Interviewer: How does a small helical binder grip a surface that mixes greasy side chains with polar and charged ones? That is the problem on PasA, a protein from an unclassified Cellvibrio.

The target sequence: MSISHLSLVNQKLAYASALVALLNTSNYAPESGSRLQQQALGDAAVFHMATALHFYLRELADHHHIKNLSAIHSIQDLAAVLQQADRASSESSELLSLVQAKDTWLNQLTLYYNQLSRSPEKPKEKKAFVHENLIELVELTDAEELPSLHLTPELLTEWLDSFRALIIRQRETSAEY

The starting minibinder, 63 residues long: NDEEEEKKAEKAIAELAKLLEKGEDIDKAIELAQKIVKYYFKKGDWANFWYYSKISHFLVIKQ

Folding the sequences together gives this model.
């Protein structure tokens, strides 16, 4: 008897909402610590939304009686699994359309999350002695010039509200089944 | 109170490190990571808050 995917989605969205609410109360004046605080809270909210999406894909798979949930790591994986099982899902089709279309909230969230996941632990710890042989380090720096998009509380709020609205709407449709 | 909370957090950090090194008991590792996140949030230690939030996330999605 494990906690349902629906409950886990709700929990992670509530965590993201709490963090975004802190950012929106905005007494985070710009001092050295407040910039790190804003980044940490914002990035953590993104992680909670990504976790919510992870569980939501499993919630949708459950509705279609898909047994192999471990094969589902992305919206594309869910779409492929449903197609292989010959299952029609307007919910999965909408998610796929949103993530693939430029400038949607889901496309933006996913791009930010992917950049965040790609770079979390480096700088290269040794930085190759920044003063040593800088030519190669300069080339690496150019390749890494935009490790993450700039996040604002307004953008986070937009993503969170859009995610909630999508889930509410899709769950109402699924409950009719 | 503060010293007791710090001691609990240090124990949780050490136990989490062991579980991560051995790749054992992901459910326990998630529980420990979430406790550590709460501790650093209360302290306002934002670097560690973010780091353990990241660990918690990646452990959860590995399931």
């Amino acid at each position: 008897m494990s906690i349902s995917h629906l409950s886990l989605v709700n929990q992670k969205l509530a965590y993201a909402s709490a963090l975004v609410a802190l950012l929106n109360t905005s007494n985070y004046a710009p001092e050295s610590g407040s910039r790190l605080q804003q980044q940490a809270l914002g990035d953590a909210a993104v992680f909670h939304m990504a976790t919510a999406l992870h569980f939501y894909l499993r919630e949708l798979a459950d509705h279609h009686h898909i047994k192999n949930l471990s094969a589902i790591h992305s919206i594309q994986d869910l779409a492929a699994v449903l197609q292989q099982a010959d299952r029609a899902s307007s919910e999965s089709s909408e998610l796929l359309s949103l993530v693939q279309a430029k400038d949607t909230w889901l496309n933006q969230l996913t791009l930010y999350y992917n950049q965040l996941s790609r770079s979390p632990e480096k700088p290269k710890e040794k930085k190759a002695f920044v003063h040593e042989n800088l030519i190669e380090l300069v080339e690496l720096t150019d390749a890494e010039e935009l490790p993450s998009l700039h996040l604002t509380p307004e953008l986070l709020t937009e993503w969170l509200d859009s995610f909630r609205a999508l889930i509410i709407r899709q769950r109402e449709t699924s409950a009719e089944y | 109170n503060d010293e007791e909370e710090e001691k609990k957090a240090e124990k949780a950090i050490a136990e989490l490190a062991k579980l991560l090194e051995k790749g054992e008991d992901i459910d326990k590792a998630i529980e420990l990571a979430q406790k550590i996140v709460k501790y650093y949030f209360k302290k306002g230690d934002w670097a560690n808050f973010w780091y353990y939030s990241k660990i918690s996330h990646f452990l959860v999605i590995k399931q």

Designer: It has to cover the nonpolar parts while leaving polar groups access to a partner or to water. Every structure and outcome here is computed, and none is measured. The starting binder lays its third helix against the target's helices, with Phe41 joining from its second.

Interviewer: Could the binder mutation p.Trp46Tyr weaken the interaction?

Designer: Yes, it likely weakens it greatly. Trp46, on the third helix, rests against the target's Leu36, Gln37 and Leu41. With tyrosine, no reliable bound arrangement emerges. The smaller ring may cover that patch too poorly, so tryptophan stays.

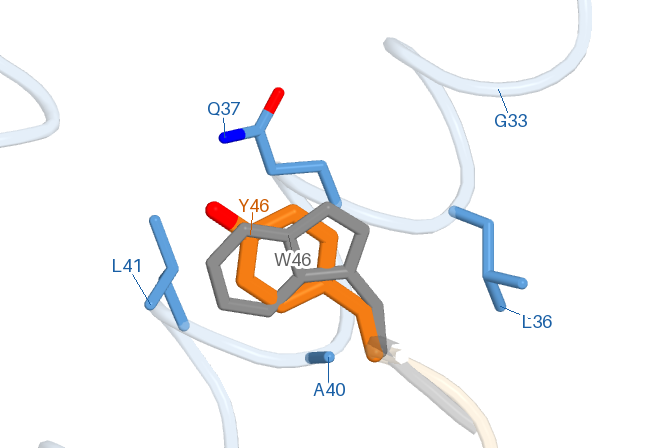
Binder p.Trp46Tyr laid onto the earlier pose near target Leu36, Gln37 and Leu41, with the old side chain gray, the new one orange and target residues blue. Here and below, any dashes link polar atoms that lie close in one sampled model; the text goes by what most predictions agree on, which may be fewer bonds.

Interviewer: Does binding rise after p.Val60Gln?

Designer: Yes, predicted binding rises. Near the end of the third helix, Val60 touches the target's Thr51 and Phe55. Glutamine keeps Thr51 and hydrogen-bonds to target Lys12, which valine's side chain cannot do. That bond plausibly outweighs losing Phe55 and the contact between binder Phe58 and target Phe47. This becomes the best design so far.

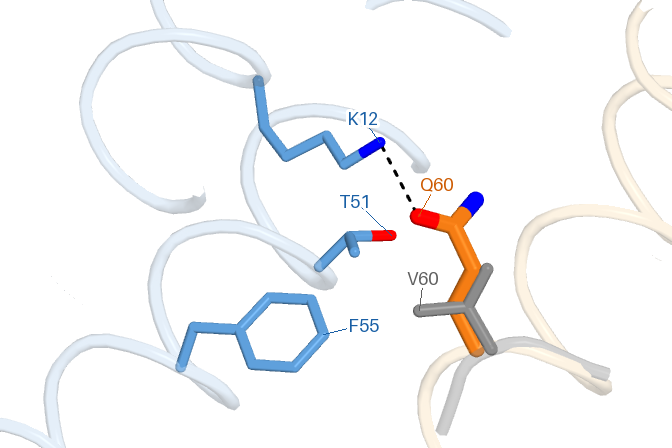
Binder p.Val60Gln with target Lys12, Thr51 and Phe55.

Interviewer: Would you say p.Trp46Phe with p.Tyr51Phe outperforms that design?

Designer: No, it is predicted to underperform badly. Phe46 meets the target's Gln37 and Ala40 but loses both leucines. Position 51, on the same binder helix, loses target Lys122, and the binder shifts. Either mutation could be responsible, though a smaller ring at 46 again accompanies a large loss. Neither is kept.

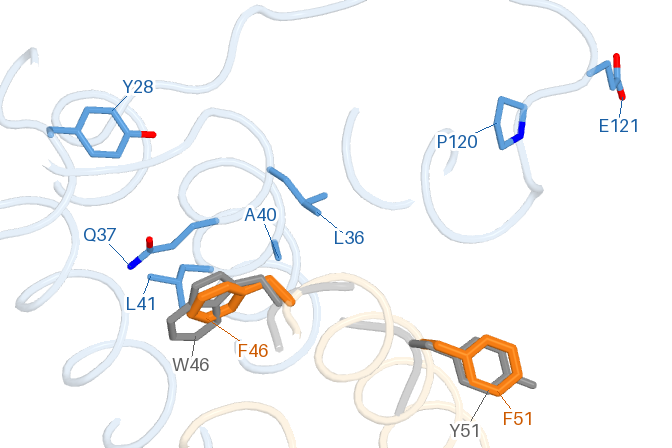
Binder p.Trp46Phe and p.Tyr51Phe with target residues including Leu36, Gln37, Ala40 and Leu41.

Interviewer: How would you tag p.Ala47Val with p.Phe49Leu: better, worse or a tie?

Designer: Better, by prediction. Both sit on the third helix. Ala47 only grazes the target's Leu36, while the bulkier valine settles against it. Leu49 keeps target Ala44 but trades Ala40 and Leu41 for Leu19. The binder moves, bringing its Phe41 to target Leu19 and its Trp46 to Leu22. Credit can't be divided, and both mutations carry forward.

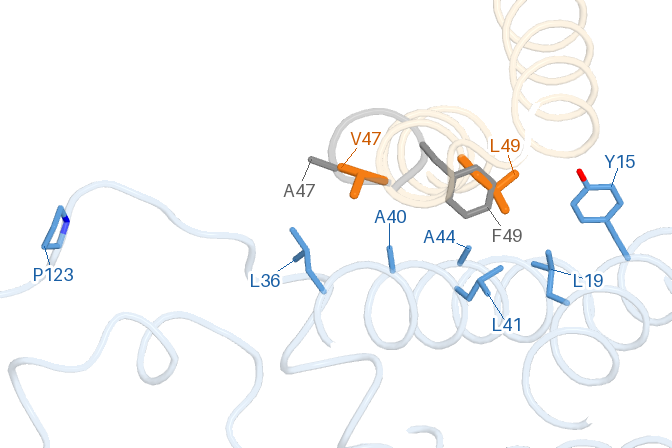
Binder p.Ala47Val and p.Phe49Leu with target Leu19, Leu36, Ala40, Leu41 and Ala44.

Interviewer: What affinity change is expected from p.Val47Ile with p.Gln63Trp?

Designer: None to speak of. Isoleucine meets the target's Leu36 just as valine does. At the binder's tail, Gln63 has a backbone hydrogen bond to target Arg58, whereas tryptophan leans on Phe55 instead. That may be an even trade, and the best design so far stands.

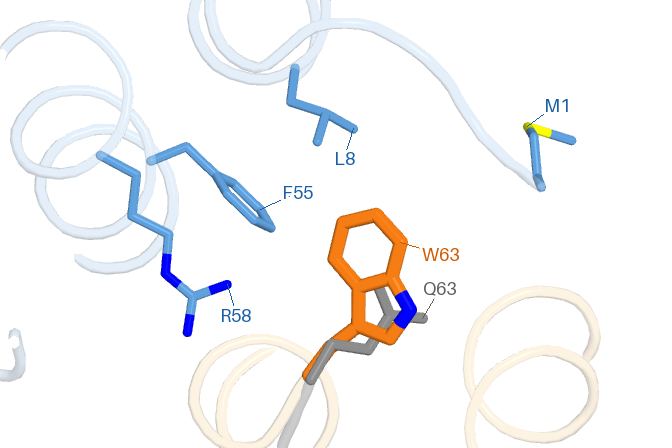
Binder p.Gln63Trp with target residues including Phe55 and Arg58.

Interviewer: Could you check whether p.Phe41Ser with p.Gln63Met gives the target a stronger partner?

Designer: A far weaker one, as modelled. Binder Phe41 nestles among the target's Tyr15, Ala18, Leu19 and Leu22, and serine offers only a hydrogen bond to Tyr15. Met63 preserves the backbone bond to target Arg58, so I suspect the lost nonpolar cover at 41. Both are dropped.

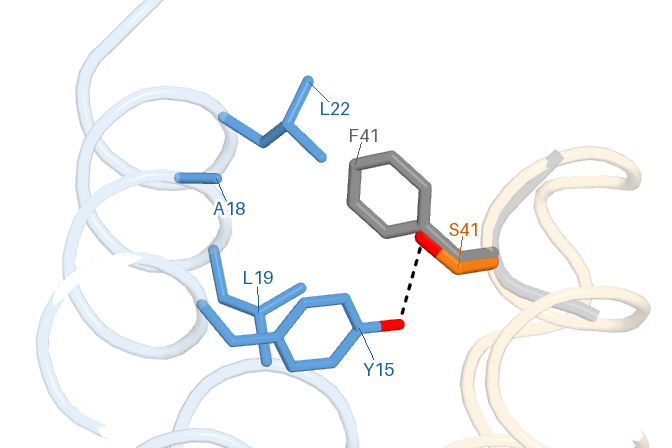
Binder p.Phe41Ser with target Tyr15, Ala18, Leu19 and Leu22.

Interviewer: Might p.Phe41Ile with p.Lys54Val weaken the interaction?

Designer: Yes, it likely weakens it sharply. Of the ring's target partners, Ile41 retains only Ala18. On the third helix, Val54 touches target Phe47 as lysine does. Neighbouring contacts rearrange too, with binder Leu49 leaving target Ala44. Being greasy may not be enough at 41, although the paired mutation clouds that reading. Neither stays.

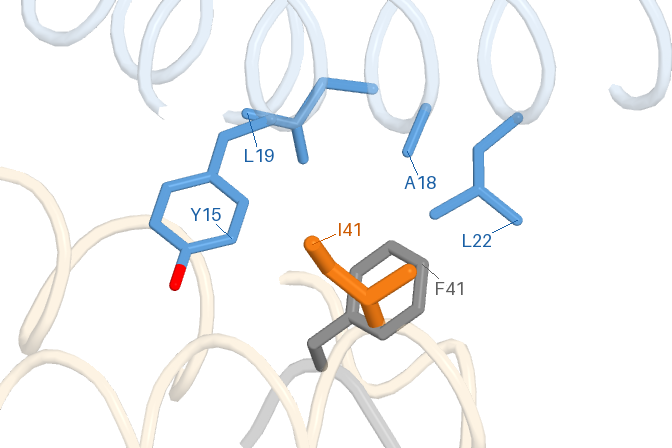
Binder p.Phe41Ile with target Tyr15, Ala18, Leu19 and Leu22.

Interviewer: Does binding go up after p.Trp46Leu with p.Phe58Tyr?

Designer: No, computed binding falls steeply. Leu46 keeps the target's Gln37 and Leu41 but swaps Leu22 for Tyr28, and binder Leu49 loses target Ala44. Farther along the helix, Tyr58 turns a simple contact with target Ser117 into a hydrogen bond. I infer that the bond cannot make up for tryptophan's broad face. The pair is set aside.

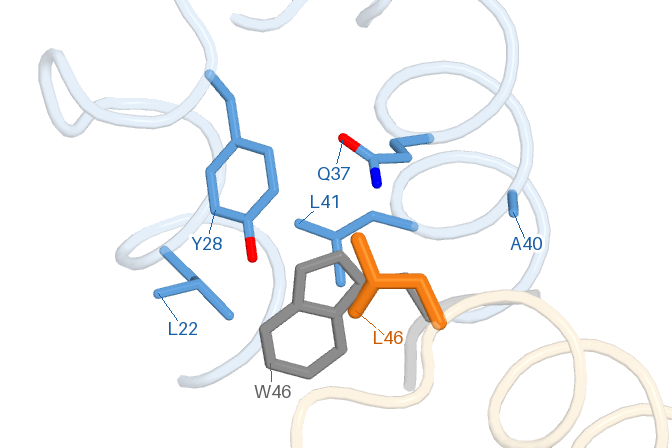
Binder p.Trp46Leu with target Leu22, Tyr28, Gln37 and Leu41.

Interviewer: Is it fair to say p.Leu20Met with p.Leu49Phe outperforms the best design so far?

Designer: Yes, in the prediction it does. Position 20, on the first helix, has no lasting target contact either way. The restored Phe49 leaves target Leu19 and spans Ala40, Leu41 and Ala44, where small alanines should leave room for a ring. As the binder shifts, its Phe41 regains target Leu41, its Trp46 regains Leu36, and its Trp50 leaves Phe47 and hydrogen-bonds to Asp43. The contacts point to Phe49 without excluding a role for Met20. Both carry forward.

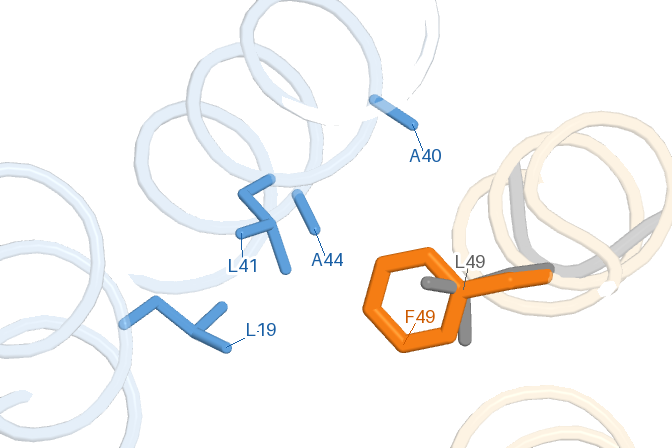
Binder p.Leu49Phe, with the old binder laid onto the new pose, near target Leu19, Ala40, Leu41 and Ala44.

Interviewer: Better, worse or a tie for p.Phe41Arg?

Designer: Much worse, the prediction says. Phe41 now lies against the target's Leu22 and Leu41. Arginine merely brushes Leu22, and the binder moves. A flexible, charged side chain seems a poor substitute for a ring beside leucines. This single mutation isolates the importance of Phe41, which stays.

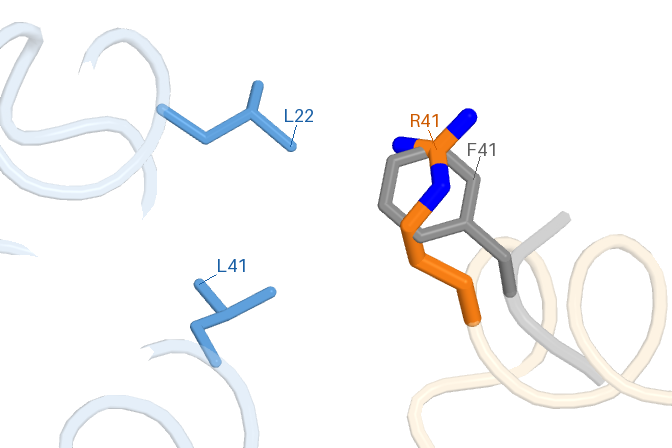
Binder p.Phe41Arg with target Leu22 and Leu41.

Interviewer: What should happen to affinity with p.Phe49Ile and p.Ile61Tyr?

Designer: A large decrease is expected. Beforehand, Phe49 covers the target's Ala40, Leu41 and Ala44, while Ile61, late in the third helix, touches target His54. Afterwards there is no dependable docked structure, so contacts can't tell us which mutation matters. Both are discarded.

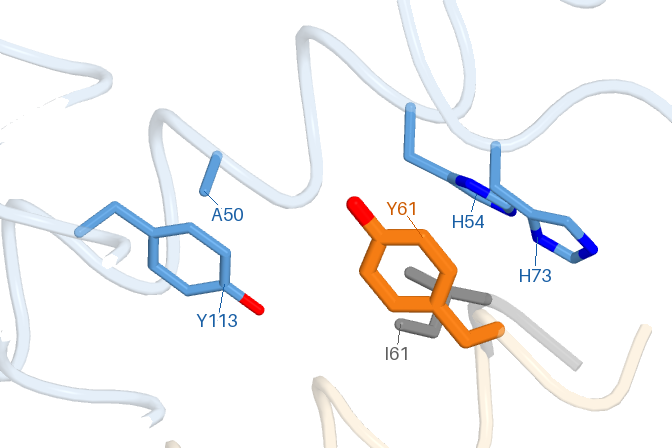
Binder p.Ile61Tyr with target Ala50, His54, His73 and Tyr113.

Interviewer: Does p.Phe49Val alone give the target a stronger partner?

Designer: No, a weaker one is predicted. Valine hardly reaches the target's Leu19 and Ala44. The binder shifts, gaining some contacts but losing those from its Phe41 to target Leu41 and its Trp46 to Leu36, along with Trp50's bond to Asp43. The ring at 49 apparently helps position its neighbours, and it remains.

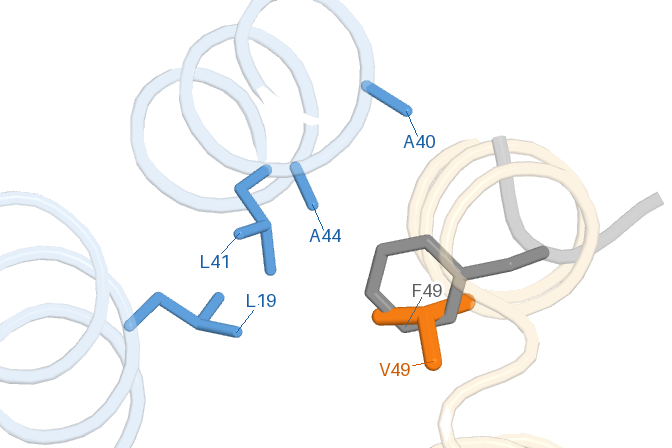
Binder p.Phe49Val with target Leu19, Ala40, Leu41 and Ala44.

Interviewer: Could p.Gln34Asn with p.Tyr52Phe weaken the interaction?

Designer: Unlikely; it should stay similar. On the second helix, shortening Gln34 removes a faint contact with target Lys12. On the third, Tyr52 has no regular target partner, and phenylalanine just skims Val130. The binder moves, but both positions look peripheral. Neither mutation is adopted.

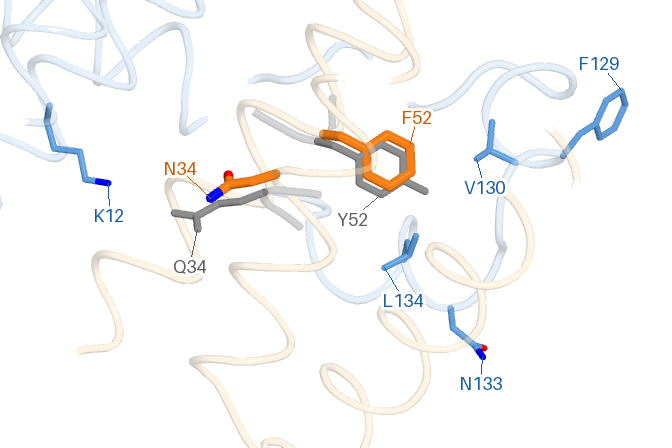
Binder p.Gln34Asn and p.Tyr52Phe with target residues including Lys12 and Val130.

Interviewer: Does binding rise after p.Trp50Ser with p.Phe58Leu?

Designer: No, predicted binding stays flat. Trp50 touches the target's Ala40, Asp43 and Leu116 and hydrogen-bonds to Asp43, while serine only grazes Ala40. Leu58 gives up target Ser117, and the binder shifts. The contacts don't explain why so much can go at no evident cost. The best design so far is unchanged.

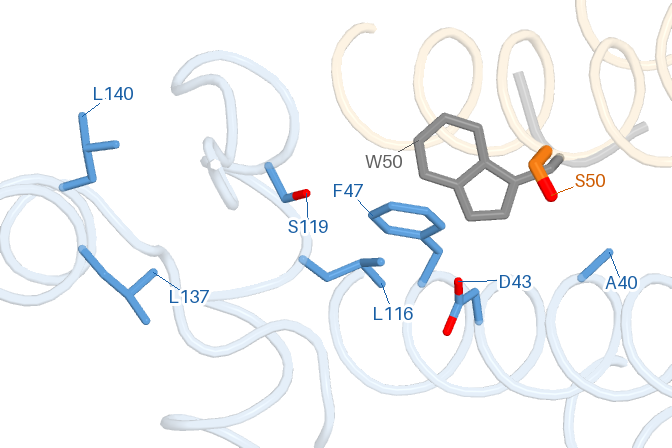
Binder p.Trp50Ser with target residues including Ala40, Asp43 and Leu116.

Interviewer: Would p.Phe49Leu with p.Tyr51Asp outperform it?

Designer: No, it is modelled to fall far short. Leu49 retains only the target's Ala44, and its neighbours rearrange as they do with valine. Position 51 has no stable target contact before or after. Leu49 belongs to an earlier improvement, so it may not explain the whole drop; aspartate could add an unfavorable charge or unsettle the helix. Neither is kept.

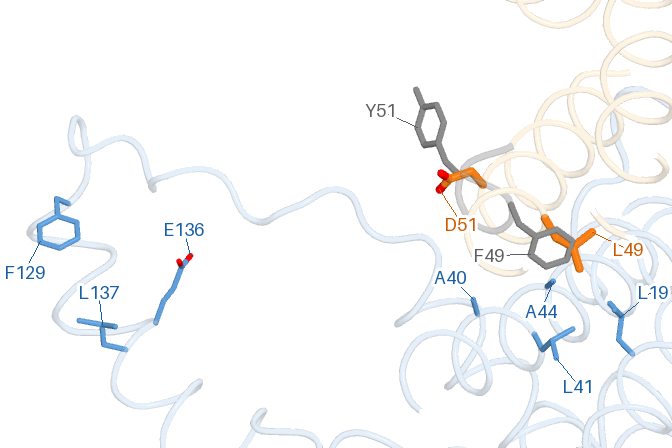
Binder p.Phe49Leu and p.Tyr51Asp with target residues including Leu19, Ala40, Leu41 and Ala44.

Interviewer: And your tag for p.Glu21Gln?

Designer: A predicted tie. This first-helix position makes no persistent target contact with or without its charge. Binder Trp50 loses target Leu116, to no apparent effect. Glutamate stays.

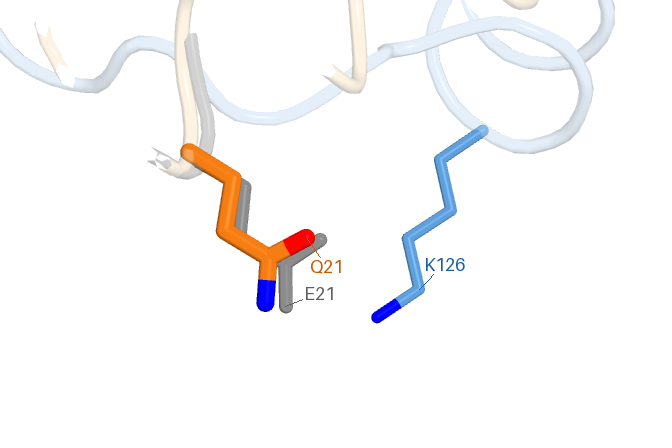
Binder p.Glu21Gln with target Lys126.

Interviewer: Which design comes out best overall?

Designer: The one from the ninth step, carrying p.Leu20Met, p.Ala47Val and p.Val60Gln, with Phe49 back in place. It is predicted to bind far better than the start, with a confidently modelled interface.

Its sequence: NDEEEEKKAEKAIAELAKLMEKGEDIDKAIELAQKIVKYYFKKGDWVNFWYYSKISHFLQIKQ

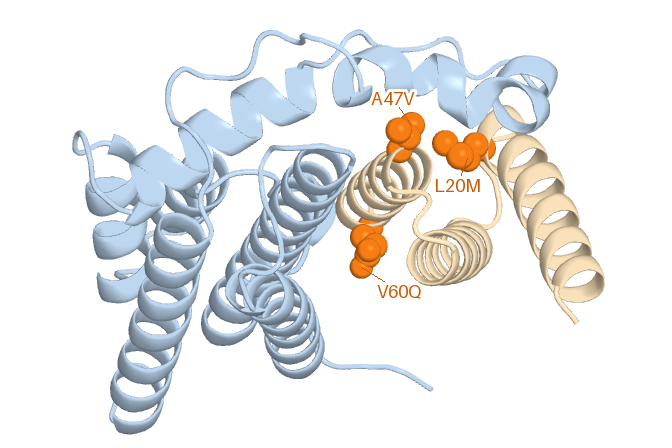
The final complex, with the target pale blue, the binder pale orange and side chains that differ from the start as orange spheres.

Interviewer: So what does this target want from a binder?

Designer: The predictions favor a cluster of aromatic binder residues on its nonpolar patch: Phe41 against target Leu22 and Leu41, Trp46 against Leu36, Gln37 and Ala40, and Phe49 across Ala40, Leu41 and Ala44. At binder position 60 they favor glutamine, which can hydrogen-bond to target Lys12. Val47 and Met20 arrive in paired mutations, so their individual worth is uncertain.

Binder His57 hydrogen-bonds to the target's Thr51, Tyr113 and Phe47 backbone, but no step tests it. Trp50 and Phe58 look more replaceable than their contacts suggest.

The predictions argue against smaller or charged side chains at binder position 41, smaller ones at 46, and short branched ones at 49. Adding a hydrogen bond while giving up the ring at 41 or 46 looks like a poor trade.